Reshaping a minibinder's interface

The target is a NadR/Ttd14 AAA domain-containing protein from the Patescibacteria group.

Target sequence: MRIAIIGSHGVGKTTLSVKLSDYFGFARIPDIVREAHEKKFIINEETPPESQFWILSKMIELERNTLESWIADKTLFDNIIYGNVILKDQKVKDVIADIVIKEARYDVMLYLPIEFAIADDGLRSLNAEFQAQIDRSYIEFLDKNNFQYQIVRGTVEERFQQALQIIEPLLRPSSQDESANGLPEELVEEAII

Starting binder: MSEEIYEKLKEYLSEPERRFFDIILRLAKRLKNMPKEQREKMEDALRFLFFLFMTVDPEIMERLFDILEEYFEKIERESR

The predicted pose of the binder on its target:
Amino acid sequence: MRIAIIGSHGVGKTTLSVKLSDYFGFARIPDIVREAHEKKFIINEETPPESQFWILSKMIELERNTLESWIADKTLFDNIIYGNVILKDQKVKDVIADIVIKEARYDVMLYLPIEFAIADDGLRSLNAEFQAQIDRSYIEFLDKNNFQYQIVRGTVEERFQQALQIIEPLLRPSSQDESANGLPEELVEEAII
Amino acid sequence: MSEEIYEKLKEYLSEPERRFFDIILRLAKRLKNMPKEQREKMEDALRFLFFLFMTVDPEIMERLFDILEEYFEKIERESR
């Protein structure tokens, strides 16, 4: 099972990801952007194309090749949403978007909205504006491309309980008969041949 | 060693495959000055990037090649 926790930065995605990972015993997809920063890759508004495509390809590789159930709180969508704000070359942005839309596969998408309005006292509101811009851009992107997502909100414990109610029903495997899940019996027999 | 192998196989590759390997070789030259741990991660990602290019829509692949080639040409000009 592939679980994506999505939304703007600073909304508590990592906290929820850790709690769900501990509860279900699921793997967590490594934060490739943080790892690249720690290894002193150049990652800023002038990130070279090779570094950008390295990050994208490594994230895709991890998602495809991690065979156990997993949770990611940094996802392929971040490449589009943050790239649209940070990157200047429209050709690069368009190619990233097309690759991400083709490659992103998540069984559950949990969206974390911004829970508190940040008071506008002038100069300190710039980080709040960026956070809000990302939040709006995320929802617009998901809706435009018809991605299915579910919003979880409230306290850490409330978000966790809402996530459990969404995820737990999906963990009931079709233990002995996959054809019972909507595949016609004749198609199953042909696939066996 | 990789360059020698590429020269031997070059005539058996399609034009898109030759183009991709040229990009990989140019990128590999840039990676030589990276710390070993960082270089190894990049090399693994490049192998997967090749797999991705072979499975992604050819039109997307061509746009990616154009971007990377333009970027490498710019860098090579500026490094003189």

All structures and outcomes here are computed rather than measured, with each effect judged by comparing predicted interfaces.

Does E37M/M42S/F51W leave predicted binding unchanged? In the starting binder, the first working design, Glu37 forms a salt bridge with target Lys39, Met42 touches target Phe41 and Trp54, and Phe51 lies against target Arg64.

Result: No, predicted binding goes down. The mutant cannot be placed reliably on the target, so contacts cannot show which substitution is responsible.

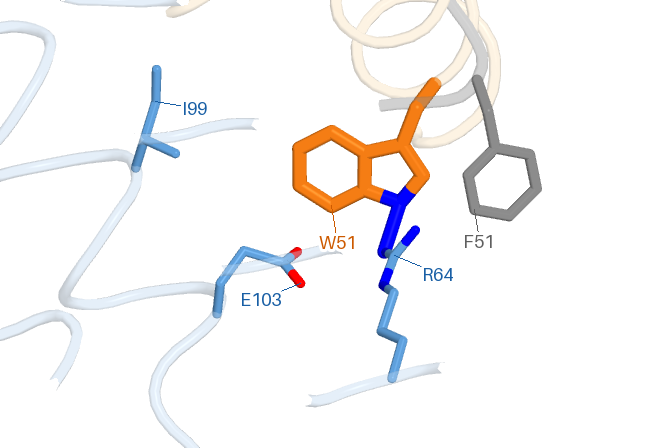
F51W near target Arg64, Ile99 and Glu103, with the old side chain gray, the new one orange and target residues blue. These views use one predicted model apiece and draw its polar contacts as dashes; the text follows the consensus of the predictions, so the two can differ.

Does F48Q favor or disfavor predicted binding? Binder Phe48, in helix 3, rests against target Ser57, Ile60, Glu61 and Arg64.

Result: It favors predicted binding and enters the working design. Gln48 hydrogen-bonds to target Ser57 and Glu61 and touches Trp54 and Lys58. The binder shifts, bringing its Phe51 onto target Ile60 and Glu61 while giving up salt bridges to Glu50 and Lys39. An amide probably suits this partly polar patch because it offers hydrogen bonds that a phenyl ring cannot.

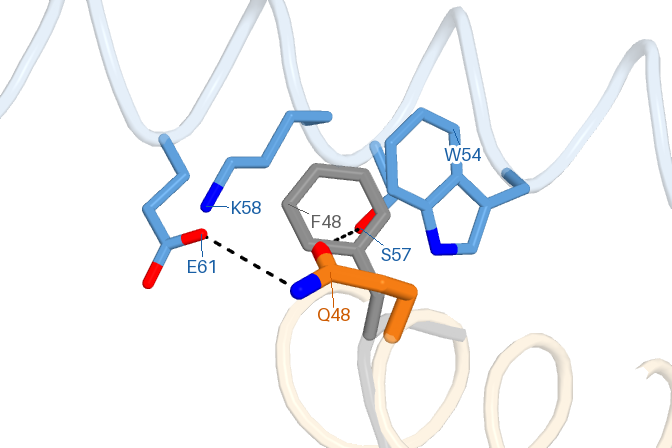
F48Q with target Trp54, Ser57, Lys58 and Glu61, the old binder overlaid on the new pose.

Does R63H raise, lower or preserve predicted binding? Binder Arg63, in helix 4, touches target Val95 and forms a salt bridge with Asp98.

Result: It lowers predicted binding. His63 only grazes those residues, and a new hydrogen bond from binder Tyr71 to target Glu50 does not compensate. Histidine is probably too short and too rarely charged to replace arginine here.

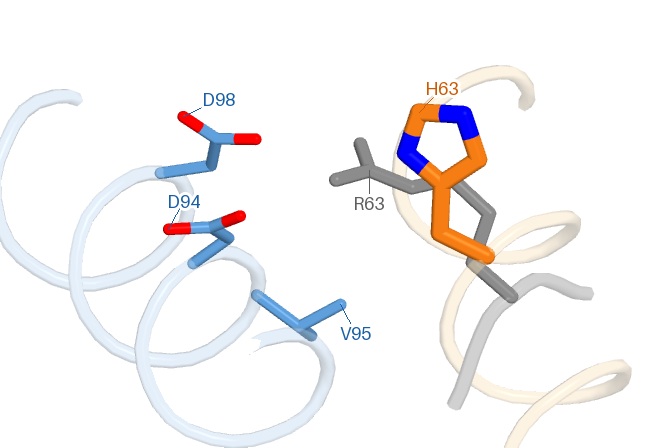
R63H beside target Asp94, Val95 and Asp98.

Is F51D/D57W a gain, a loss or a wash? Binder Phe51 covers target Ile60 and Glu61, while Asp57, in a binder loop, pairs with target Lys102.

Result: A large predicted loss, with no dependable bound arrangement. Plausibly, Asp51 is repelled by target Glu61 and Trp57 forfeits the salt bridge, but the effects cannot be separated.

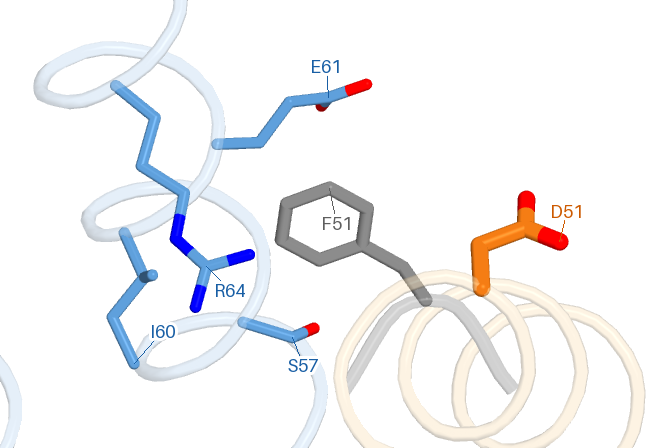
F51D among target Ser57, Ile60, Glu61 and Arg64.

How does the V56N/I60K mutant compare with the working design? Val56, in the binder's loop, touches target Ile99, and binder Ile60, in helix 4, meets target Asp98 and Ile99.

Result: It is predicted to bind more weakly. The binder sits differently, and neither new residue keeps a consistent contact. Polar side chains probably make poor partners for target Ile99.

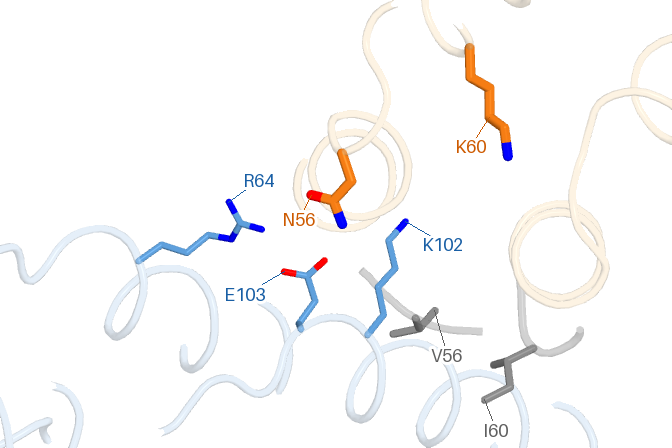
V56N/I60K with target Arg64, Lys102 and Glu103, the old binder overlaid on the new pose.

Is K41L/I60L likely to make the binder stickier? Binder Lys41, in helix 3, leans on target Phe41, and binder Ile60 on target Asp98 and Ile99.

Result: No, predicted binding is about the same, and neither substitution is kept. Both leucines retain the old contacts, and Leu60 also reaches target Lys102. They seem to supply much the same nonpolar surface as before.

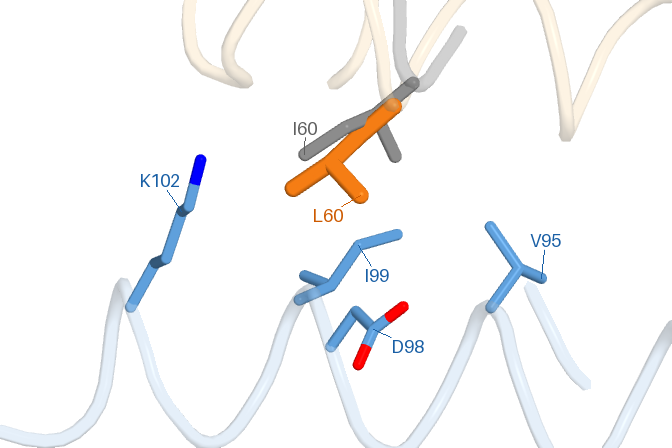
I60L beside target Val95, Asp98, Ile99 and Lys102.

Does I60V/L68W leave predicted binding unchanged? In binder helix 4, Ile60 contacts target Asp98 and Ile99, and Leu68 contacts target Phe53.

Result: No, predicted binding goes up, and both substitutions are kept. Val60 touches only target Ile99, while Trp68 spreads across target Pro49, Glu50 and Phe53. The broad ring may account for the gain, though this pair does not isolate it. The improvement comes despite binder Glu70 approaching the like-charged target Asp89.

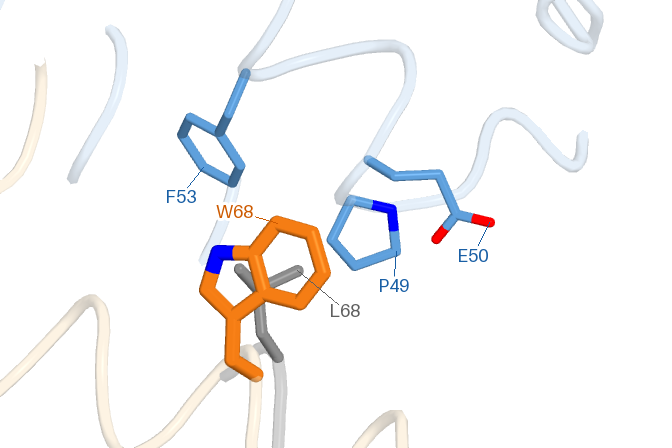
L68W with target Pro49, Glu50 and Phe53.

Does L52Q/R63L favor or disfavor predicted binding? Binder Leu52, in helix 3, sits on target Phe53 and Ser57, and binder Arg63 touches target Val95 and pairs with Asp98.

Result: It strongly disfavors predicted binding. The binder takes a different position, with Gln52 against target Arg64 and Leu63 lacking a stable partner. Losing a hydrophobic contact and a salt bridge together is the likely cause.

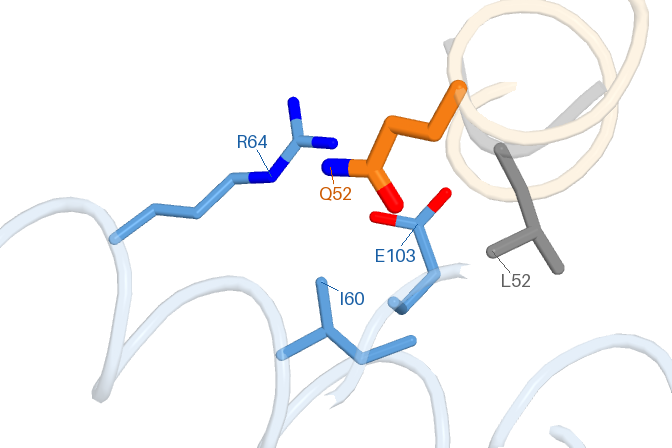
L52Q with target Ile60, Arg64 and Glu103, the old binder overlaid on the new pose.

Does D57Q/V60Y raise, lower or preserve predicted binding? Binder Asp57 forms a salt bridge with target Lys102, and binder Val60 touches target Ile99.

Result: It lowers predicted binding. Gln57 still touches target Lys102 but has no charge to pair with it, while Tyr60 meets target Asp98 and Ile99. The missing salt bridge, the bulkier ring or both could be responsible.

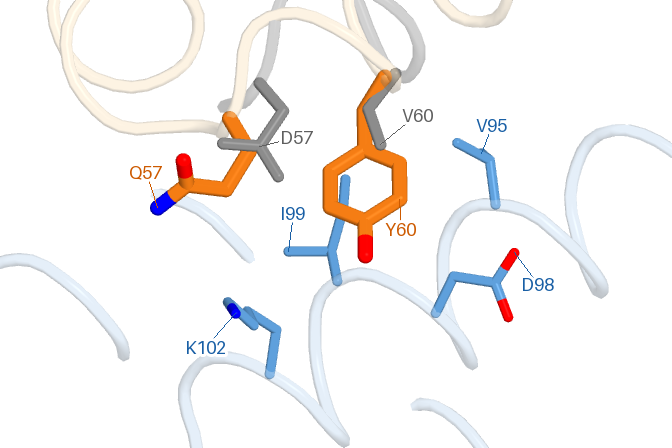
D57Q/V60Y near target Val95, Asp98, Ile99 and Lys102.

Is W68M a gain, a loss or a wash? Binder Trp68 lies across target Pro49, Glu50 and Phe53.

Result: A predicted loss. Met68 reaches the same residues, but a flexible chain probably covers them less well than a flat ring. Elsewhere, a salt bridge between binder Asp44 and target Lys39 disappears.

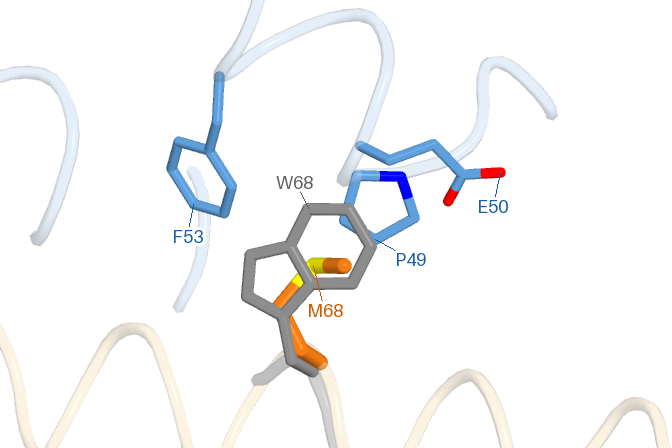
W68M beside target Pro49, Glu50 and Phe53.

How does the T55K mutant compare with the working design? Binder Thr55, in helix 3, only brushes target Arg64 and Glu103.

Result: It is predicted to bind more weakly, although Lys55 contacts target Ile60 and Arg64 and gains a salt bridge with Glu103. Its positive charge lies near that of Arg64, and repulsion may outweigh the added contacts.

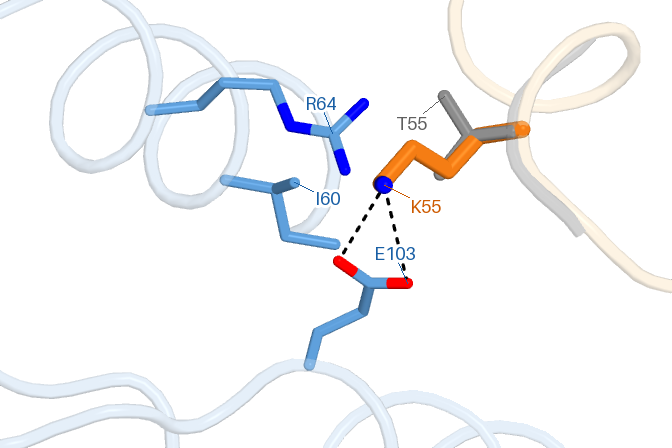
T55K among target Ile60, Arg64 and Glu103.

Is F51R/L64F likely to make the binder stickier? Binder Phe51 rests on target Ile60 and Glu61, and binder Leu64, in helix 4, on target Phe53 and Val95.

Result: No, it is predicted to be far less sticky. Its placement is too uncertain to read contacts from. Arg51 may be a poor replacement for the ring, or Phe64 may crowd a site that fits leucine.

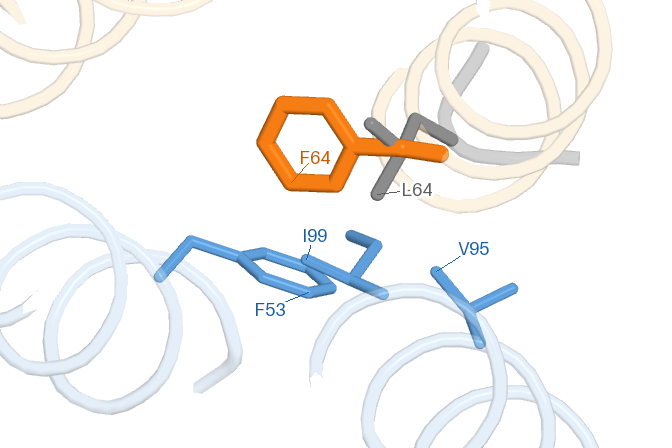
L64F near target Phe53, Val95 and Ile99.

Does F51W/L64K/I67V leave predicted binding unchanged? Binder Phe51 touches target Ile60 and Glu61. In binder helix 4, Leu64 meets target Phe53 and Val95, and Ile67 nestles among target Pro49, Phe53, Lys91, Val92 and Val95.

Result: No, predicted binding falls sharply, and no trustworthy complex emerges. Putting the charge of Lys64 against a hydrophobic patch is one plausible cause, but any of the substitutions could contribute.

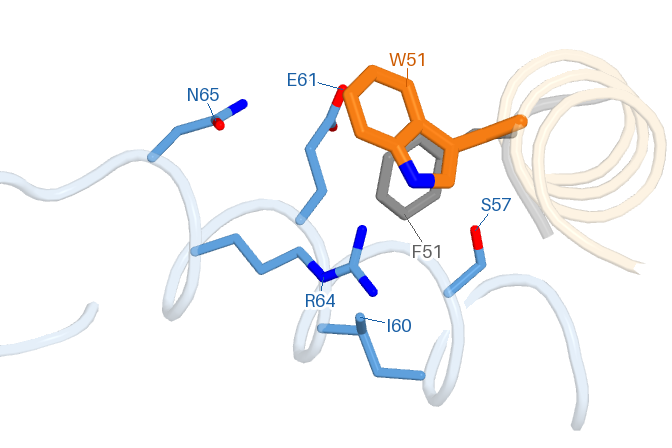
F51W with target Ser57, Ile60, Glu61, Arg64 and Asn65, the mutant overlaid on the earlier design's pose.

Does I67T favor or disfavor predicted binding? Binder Ile67 contacts target Pro49, Phe53, Lys91, Val92 and Val95.

Result: It strongly disfavors predicted binding. Thr67 reaches only target Lys91 and Val92. The smaller, polar side chain apparently leaves this largely hydrophobic site underfilled.

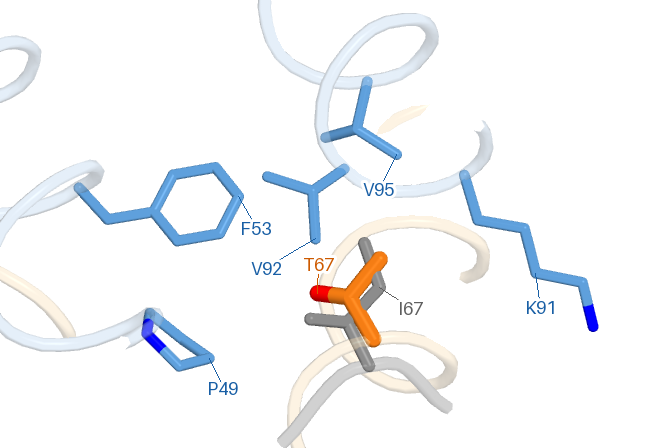
I67T among target Pro49, Phe53, Lys91, Val92 and Val95.

Does Q38R/K41T/L49I raise, lower or preserve predicted binding? In binder helix 3, Gln38 and Leu49 have no consistent target partner, while Lys41 touches target Phe41 and hydrogen-bonds to the backbone of target Lys40.

Result: It raises predicted binding, and all three substitutions are kept. Arg38 touches target Ile42 and forms a salt bridge with Glu50, Thr41 stays on target Phe41, and Ile49 reaches target Phe53. Meanwhile, binder Leu52 leaves Phe53 and binder Asp44 loses its bridge to target Lys39. The new charge pair and hydrophobic contact may outweigh these losses, though no substitution can be credited alone.

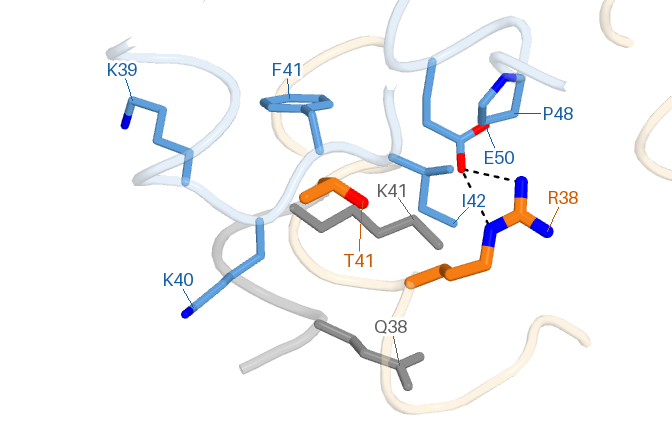
Q38R/K41T with target Lys39, Lys40, Phe41, Ile42, Pro48 and Glu50, the old binder overlaid on the new pose.

The best design overall carries Q38R/K41T/F48Q/L49I/I60V/L68W. It is predicted to bind far better than the starting binder, and its interface is modelled with confidence.

Final sequence: MSEEIYEKLKEYLSEPERRFFDIILRLAKRLKNMPKERRETMEDALRQIFFLFMTVDPEVMERLFDIWEEYFEKIERESR

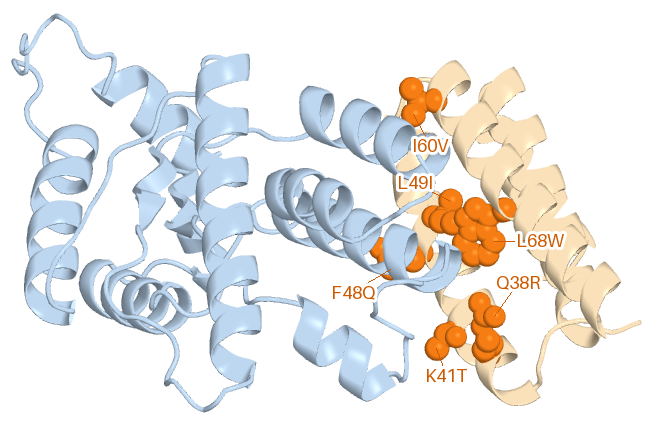
The whole final complex, with the target pale blue, the binder pale orange and side chains that differ from the start as orange spheres.

What does this target want from a binder? The predictions favor hydrophobic cover for target Pro49, Phe53 and Val95. Single substitutions support isoleucine at binder position 67 and tryptophan at 68. Combined substitutions suggest, less directly, keeping binder Ile49 and Leu64 on that patch, Phe51 and Leu52 along helix 3, and modest aliphatic side chains at 56 and 60 against target Ile99.

Around these contacts, the predictions favor matched polar partners, most clearly binder Gln48 for target Ser57 and Glu61, and binder Arg63 for target Asp98. Salt bridges from binder Asp57 to target Lys102 and from binder Arg38 to target Glu50 also appear useful, though neither is tested alone.

The predictions argue against a small polar residue at binder position 67 and against lysine at 55, beside target Arg64. They also caution against polar replacements at binder positions 52, 56, 60 and 64, and against replacing Phe51, although each of these changes comes with other substitutions.